# Fitting a nanobody to a DUF2281 protein

The site on this bacterial DUF2281 domain-containing protein mixes greasy side chains with charged ones, on helices and an adjoining loop. A binder must cover the greasy surface without burying a charge that has no partner.

Target: MTPIETEILTSLNELDAMVRSIATADPKPDLLLMFSRLDQLTAQLPPTSDASLMHYMHKKSYEKARLWLQGREAENQRGSCRH

Starting nanobody: QVQLVESGGGLVQAGGSLRLSCAASGSTKNIYAYGWYRQAPGKQREVVATSYILGGTDYADSVKGRFTISRDNDKNTVDLQMNNLKPEDTADYYCRASTLSGSNGEVYYWGQGTQVTVSS

Backbone model:
């Protein structure tokens, strides 16, 4: 995993923790800062980055992006084949 | 500004299945969760299922094992698969999108609702 990809994965894990606790958190976490950070990291992805990761990050398909980063891209395809 | 449109409600016999769909449009960038809620006549609106942006889910105890929330961010949809339906599942079902405003206030957007009736 590249350094930028590692930072993305770390940020996605932090975002997940923030959103899962937001209903009971006091003070509320700064989700806008986290979304801004993810936008910045997406813009830093080299043009040689994997096309699926680029697509997931630009579309804010963060569940799929995290699965890709974890070596679990096959699970992204399973949703369309679950019949 | 987010617009939500639910579909898939209707009349179904007890033990049957139904799939609700919610289409989101507008400014969807900062949505951190979608939820399905329901309100039966004379009752308060209650959360049924929540889908968080990274794929985690929570369910009301009364629907665990029977209902499944799923989302497709490419289509901007969030669905609720409802299996083994019971008369007590009869309600108006609402989709909600959760966002944040620039002042750290939570902003919720609601759909118009879709009616589900489960006959015995």
């Amino acid at each position: 995993m590249t350094p930028i990809e590692t930072e993305i994965l770390t940020s996605l894990n932090e975002l997940d923790a923030m959103v899962r606790s937001i209903a009971t958190a006091d003070p509320k976490p700064d989700l806008l800062l986290m979304f801004s950070r993810l936008d910045q990291l997406t813009a830093q992805l080299p043009p040689t980055s994997d096309a699926s990761l680029m697509h997931y990050m630009h579309k804010k398909s963060y569940e799929k992006a995290r699965l890709w980063l974890q070596g679990r891209e096959a699970e992204n395809q399973r949703g369309s084949c679950r019949h | 500004q987010v617009q939500l449109v639910e579909s898939g409600g209707g009349l179904v016999q007890a033990g049957g299945s139904l799939r609700l769909s919610c289409a989101a449009s507008g400014s969807t960038k900062n949505i951190y969760a979608y939820g399905w809620y329901r309100q039966a006549p004379g009752k308060q609106r209650e959360v049924v299922a929540t889908s968080y942006i990274l794929g985690g889910t929570d369910y009301a105890d009364s629907v665990k094992g029977r209902f499944t929330i799923s989302r497709d961010n490419d289509k901007n949809t969030v669905d609720l698969q409802m299996n083994n339906l019971k008369p007590e599942d009869t309600a108006d079902y609402y989709c909600r999108a959760s966002t944040l405003s620039g002042s750290n206030g939570e902003v919720y957007y609601w759909g118009q609702g879709t009616q589900v009736t489960v006959s015995s």

Every structure and outcome here comes from computer prediction, not experiment. Numbering is sequential along each chain rather than by an antibody scheme. Edits are always to the nanobody, and each candidate is built from and compared with the reference, the best design so far.

## CDR1 and its neighbouring loops

Problem: N30 rests on target F35 and Y32 on target V19, I22 and L31, while G55 and G56 graze target E63 and R20. Is N30→R + Y32→L + G55→P + G56→L a weaker or stronger partner?

Solution: Much weaker, the prediction says, with no reliable pose. Losing the tyrosine ring or the glycines' flexibility could be responsible.

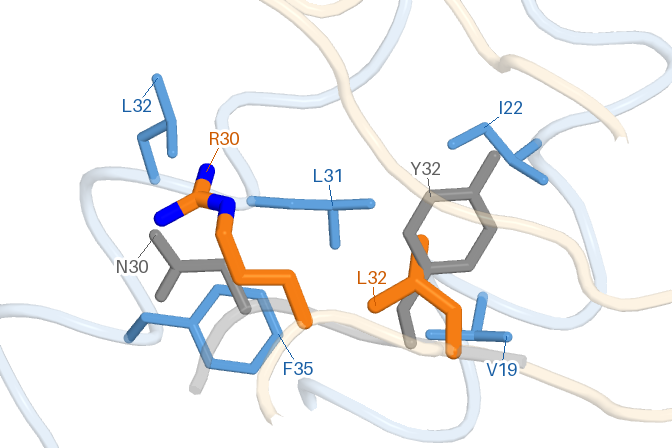
Y32→L and N30→R near target V19, I22, L31 and F35, with old side chains gray, new ones orange and target residues blue. Each close-up shows one of several predicted models, with close polar atoms joined by dashes; only those that persist from model to model count as bonds in the text.

Problem: K29 lies against target K60, N30 against target F35 and L100 against target L31 and L32, which S101 also brushes. Would you regret ordering K29→E + N30→G + L100→V + S101→T?

Solution: Not really; predicted binding is about unchanged, and the reference stays. E29 and G30 make only glancing contacts, and V100 keeps target L31. The lost packing seems dispensable.

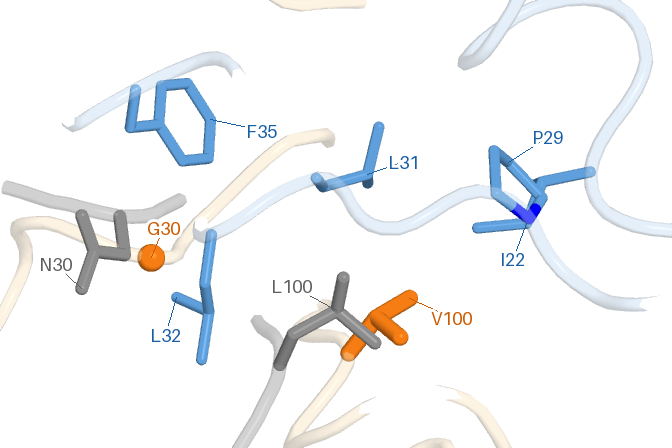
L100→V and N30→G near target L31, L32 and F35.

Problem: Y32 and L100 share target L31, G55 skims target E63, and E106 skims target I22 and K28. Does Y32→L + G55→K + L100→F + E106→L damage the interface?

Solution: Yes, predicted binding suffers badly. The new side chains all find contacts, with binder L32 and F100 reaching target F35. But the pose shifts, and I53 loses target L15, F35 and Y62. The new packing may displace a better arrangement.

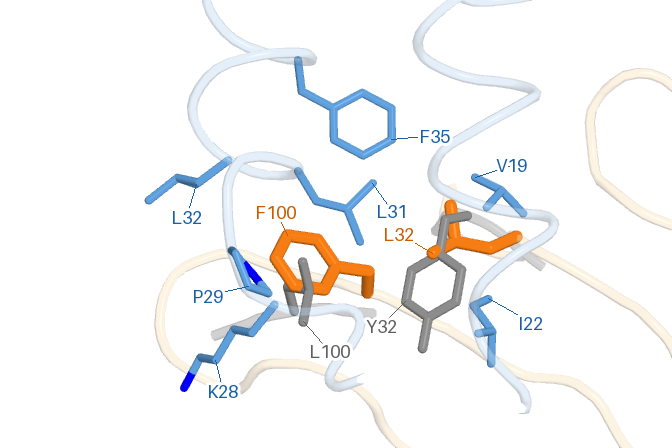
Y32→L and L100→F near target V19, L31, L32 and F35.

## CDR2 and the target's helices

Problem: Y52 touches target V19. L54 nestles among target L12, L15, D16, Y62 and R66, with a backbone hydrogen bond to R66. Is Y52→M + L54→K weaker or stronger?

Solution: Far weaker, it appears from the model, which finds no dependable pose. Lysine may bury a charge where leucine fitted, though the lost ring could also matter.

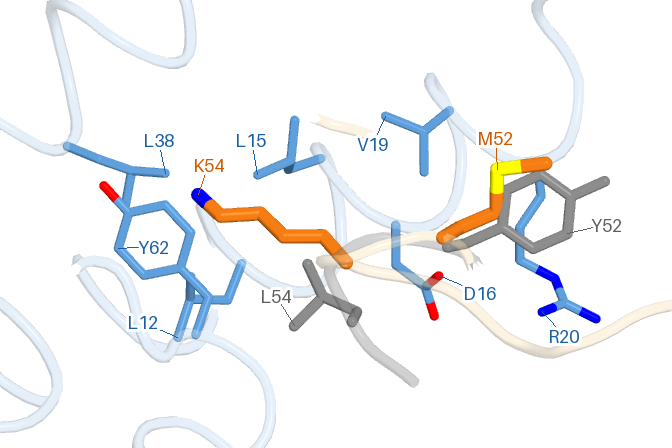
L54→K and Y52→M, overlaid on the reference pose, near target L12, L15, D16 and V19.

Problem: I53 contacts target L15, V19, F35 and Y62, and G102 grazes target L32. Is I53→L + G102→E an order you would regret?

Solution: No, predicted binding improves, and this becomes the reference. L53 keeps target L15 and F35, while E102 remains peripheral. Elsewhere, N104 gains hydrogen bonds to the backbone of target P29 and L31, and E106 a salt bridge to target K28. Either edit may help CDR3 settle.

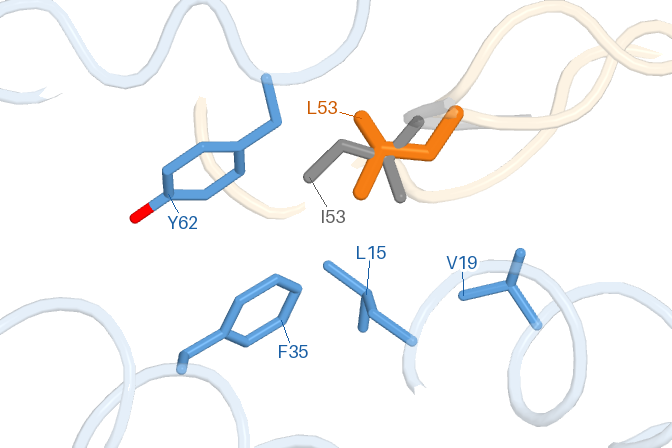
I53→L near target L15, V19, F35 and Y62.

Problem: L54 fills its pocket by target L15, and E106 touches target I22 and pairs with target K28. Does L54→H + E106→Y harm the interface?

Solution: Yes, predicted binding falls steeply, leaving no trustworthy pose. Polar histidine may suit the pocket poorly, and tyrosine cannot form the salt bridge.

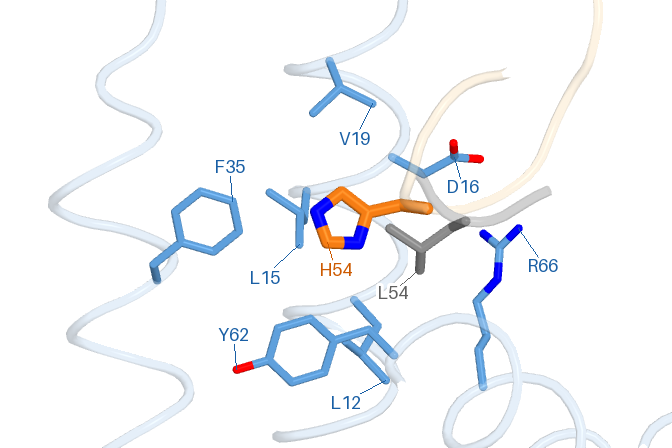
L54→H, overlaid on the reference pose, near target L12, L15, Y62 and R66.

Problem: Y32 now covers target V19 and I22, L54 holds its pocket, and G55 and S101 brush target E63 and L32. Is Y32→V + L54→Y + G55→D + S101→Y weaker or stronger?

Solution: Much weaker in the prediction, and its placement is uncertain. Valine may leave a gap, while tyrosine may overfill the pocket.

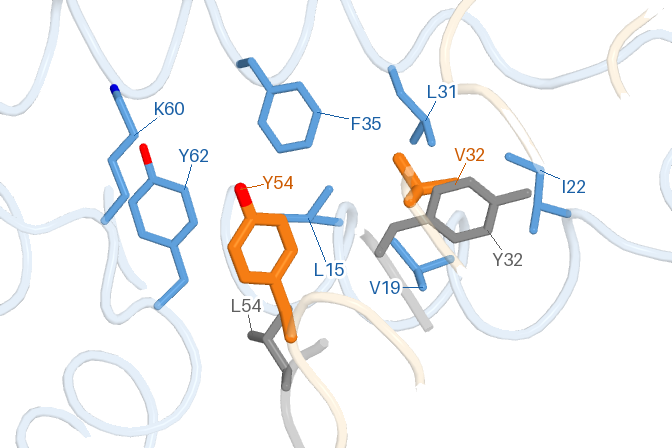
L54→Y and Y32→V near target L15, V19, I22 and Y62.

Problem: Y52 now lies on target V19 and R20, G56 grazes that arginine, L54 adjoins target L15, and E106 pairs with target K28. Would you regret Y52→T + L54→V + G56→D + E106→K?

Solution: Probably; expected binding gets far worse, with no convincing pose. The smaller side chains may fall short of the helix, and K106 could repel target K28.

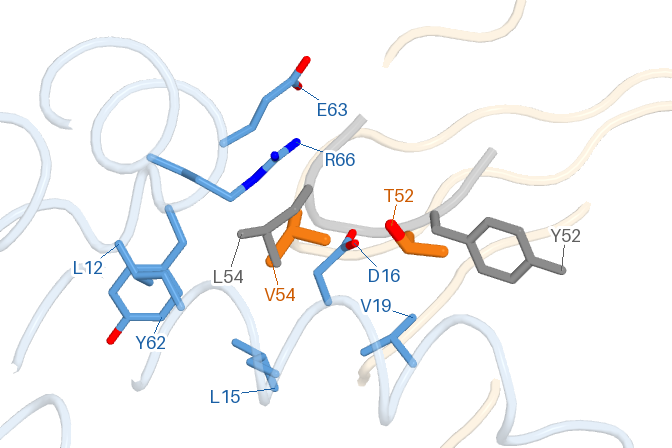
L54→V and Y52→T near target L15, D16, V19 and R66.

Problem: L54 packs beside target D16, G55 and S103 skim target E63 and L32, and D58 has no lasting contact. Does L54→D + G55→Y + D58→T + S103→L damage the interface?

Solution: Yes, severely, by prediction, and no clear pose emerges. Aspartate at 54 would put a negative charge near target leucines and another acid.

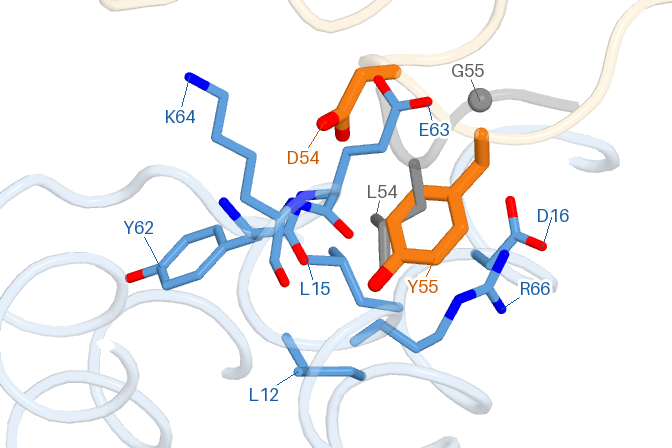
L54→D and G55→Y, overlaid on the reference pose, near target L15, D16, E63 and R66.

Problem: The backbone of L54 bonds to target R66, and G55 sits near target E63. Is L54→P + G55→R weaker or stronger?

Solution: Far weaker, it seems, with no secure modelled pose. Proline and the loss of glycine may distort the turn, outweighing any attraction between arginine and target E63.

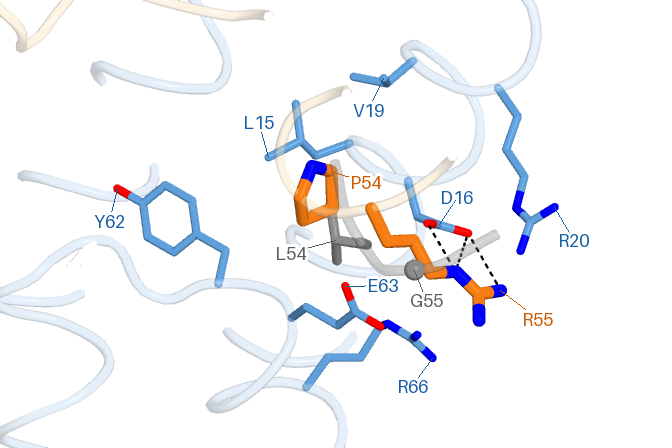
L54→P and G55→R near target D16, E63 and R66.

Problem: Y32 and E106 share target I22, L54 occupies its pocket, and S101 brushes target L32. Would ordering Y32→W + L54→G + S101→K + E106→F bring regret?

Solution: Probably; predicted binding drops sharply, and the pose is unresolved. Glycine would empty the pocket, and tryptophan may crowd its neighbours.

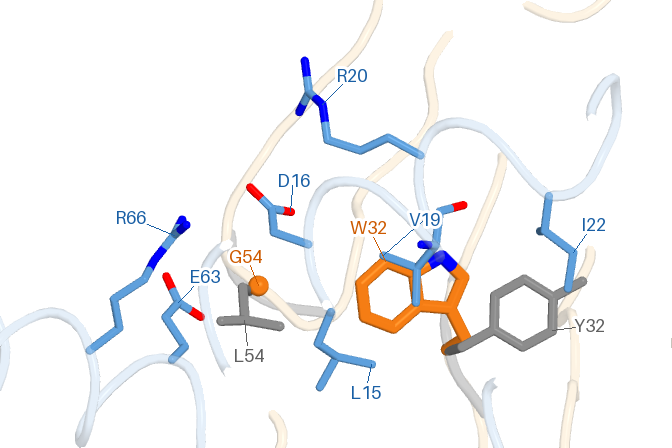
Y32→W and L54→G, overlaid on the reference pose, near target L15, V19 and I22.

## CDR3 and the target's loop

Problem: Y52 contacts target V19 and R20, L53 target L15 and F35, L100 target L31 and L32, and E106 target I22 and K28. Does Y52→R + L53→I + L100→H + E106→D hurt the interface?

Solution: Yes, computed binding suffers greatly, without a credible pose. Isoleucine was tolerated at the start, so polar residues on greasy surfaces are likelier causes, especially arginine beside target R20.

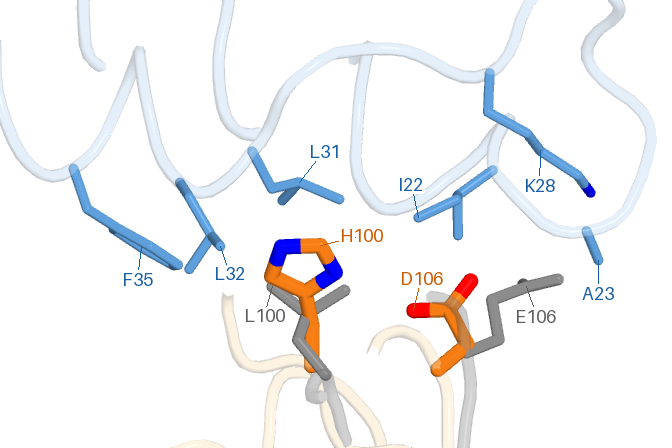
L100→H and E106→D, overlaid on the reference pose, near target K28, L31 and L32.

Problem: N104 bonds to the backbone of target P29, L31 and L32, E106 pairs with target K28, and G56 and E102 graze target R20 and L32. Is G56→K + E102→M + N104→W + E106→T weaker or stronger?

Solution: Much weaker, the model suggests, offering no reliable pose. CDR3 may lose its polar grip, and K56 could repel target R20.

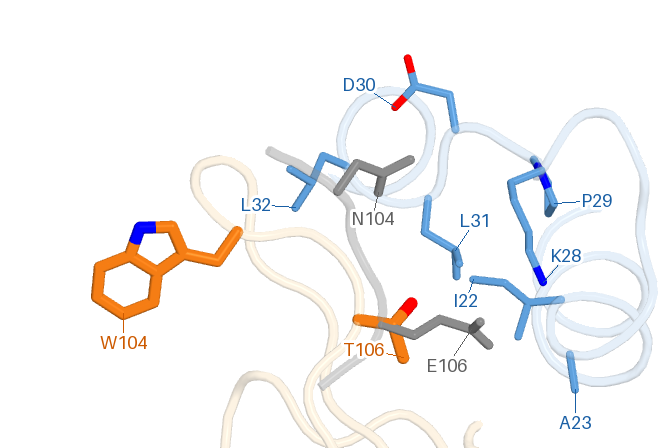
E106→T and N104→W, overlaid on the reference pose, near target K28, P29, L31 and L32.

Problem: Y34 has no steady contact, G56 skims target R20, L100 covers target L31 and L32, and E106 meets target I22 and K28. Would you regret Y34→M + G56→S + L100→V + E106→Y?

Solution: No, predicted binding improves, giving a new reference. M34 makes no steady contact either, and V100 keeps both leucines. S56 hydrogen-bonds to target D16 and rests on target R20. Y106 packs against target I22, K28 and L31 and takes over N104's bonds to the backbone of target P29 and L31. These gains plausibly outweigh the lost salt bridge, and they point to histidine as the trouble in L54→H + E106→Y.

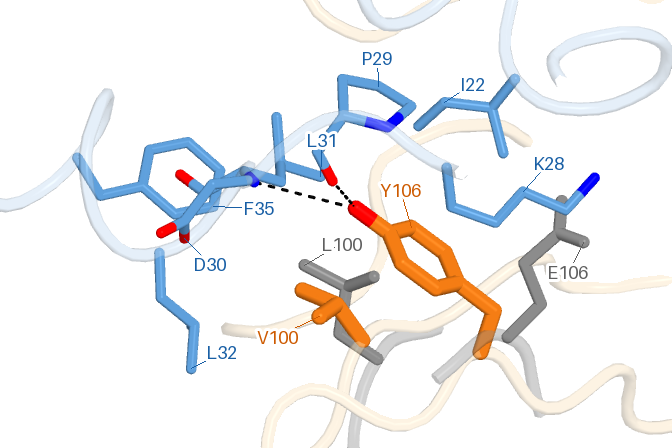
E106→Y and L100→V near target I22, K28, P29 and L31.

## The centre and rim

Problem: L53 touches target L15 and F35, N104 rests on target L32, and K29 and G105 now lack steady contacts. Does K29→E + L53→M + N104→G + G105→R damage the interface?

Solution: No, binding is predicted to benefit, and these edits join the reference. M53 adds target V19, G104 only brushes target L32, and E29 and R105 make no lasting contact. Flexible methionine may fit better, though no candidate tests it alone.

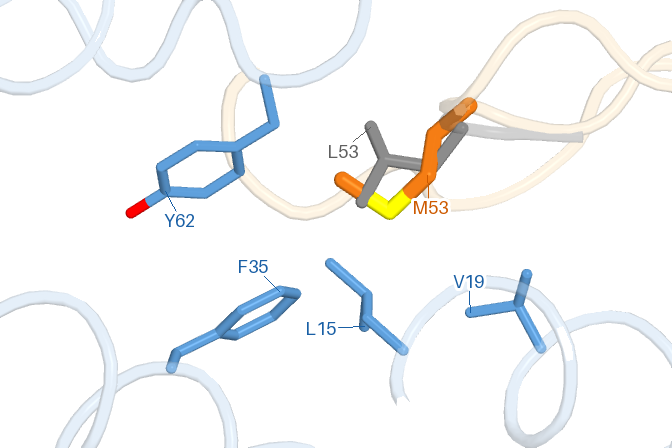
L53→M near target L15, V19 and F35.

Problem: Y106 grips the target around I22, K28, P29 and L31. G55 and S103 graze target E63 and L32, and N30 has no steady contact. Is N30→K + G55→P + S103→T + Y106→S weaker or stronger?

Solution: Far weaker, by prediction, with no dependable pose, so the reference stays. Serine probably cannot match tyrosine's reach, and proline may strain CDR2.

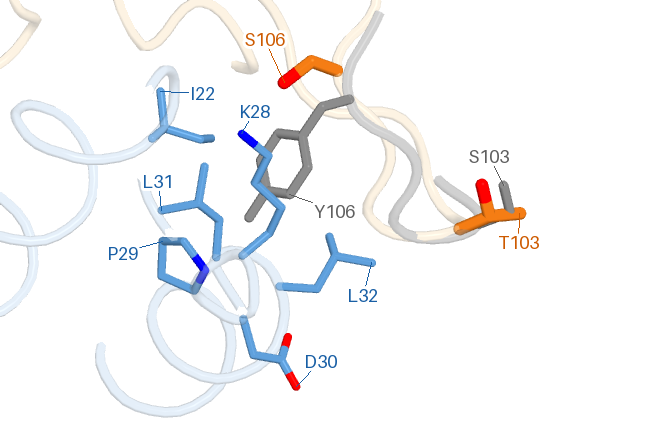
Y106→S and S103→T near target I22, K28, P29 and L31.

## What this target wants

The best design carries K29→E + Y34→M + I53→M + G56→S + L100→V + G102→E + N104→G + G105→R + E106→Y. It has a confidently modelled interface and is predicted to bind far better than the start.

Final nanobody: QVQLVESGGGLVQAGGSLRLSCAASGSTENIYAMGWYRQAPGKQREVVATSYMLGSTDYADSVKGRFTISRDNDKNTVDLQMNNLKPEDTADYYCRASTVSESGRYVYYWGQGTQVTVSS

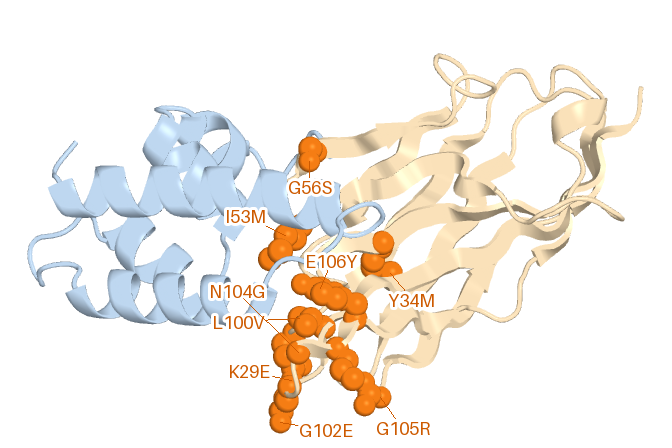
The final complex, with the target pale blue, the nanobody pale orange and side chains that differ from the start as orange spheres.

The predictions favor a hydrophobic centre. Binder L54 fills the pocket by target L12, L15 and Y62, M53 covers target L15, V19 and F35, and tyrosines at 32 and 52 flank target V19. Valine or leucine at 100 suits target L31 and L32.

At the rim, they favor specific polar partners: binder S56 for target D16, binder D58 for a salt bridge to target R20, and binder Y106 for both packing and backbone hydrogen bonds at the target's loop.

They argue against replacing binder Y32, Y52, L54 or G55. Every candidate that did so fared far worse, although none tested such an edit alone.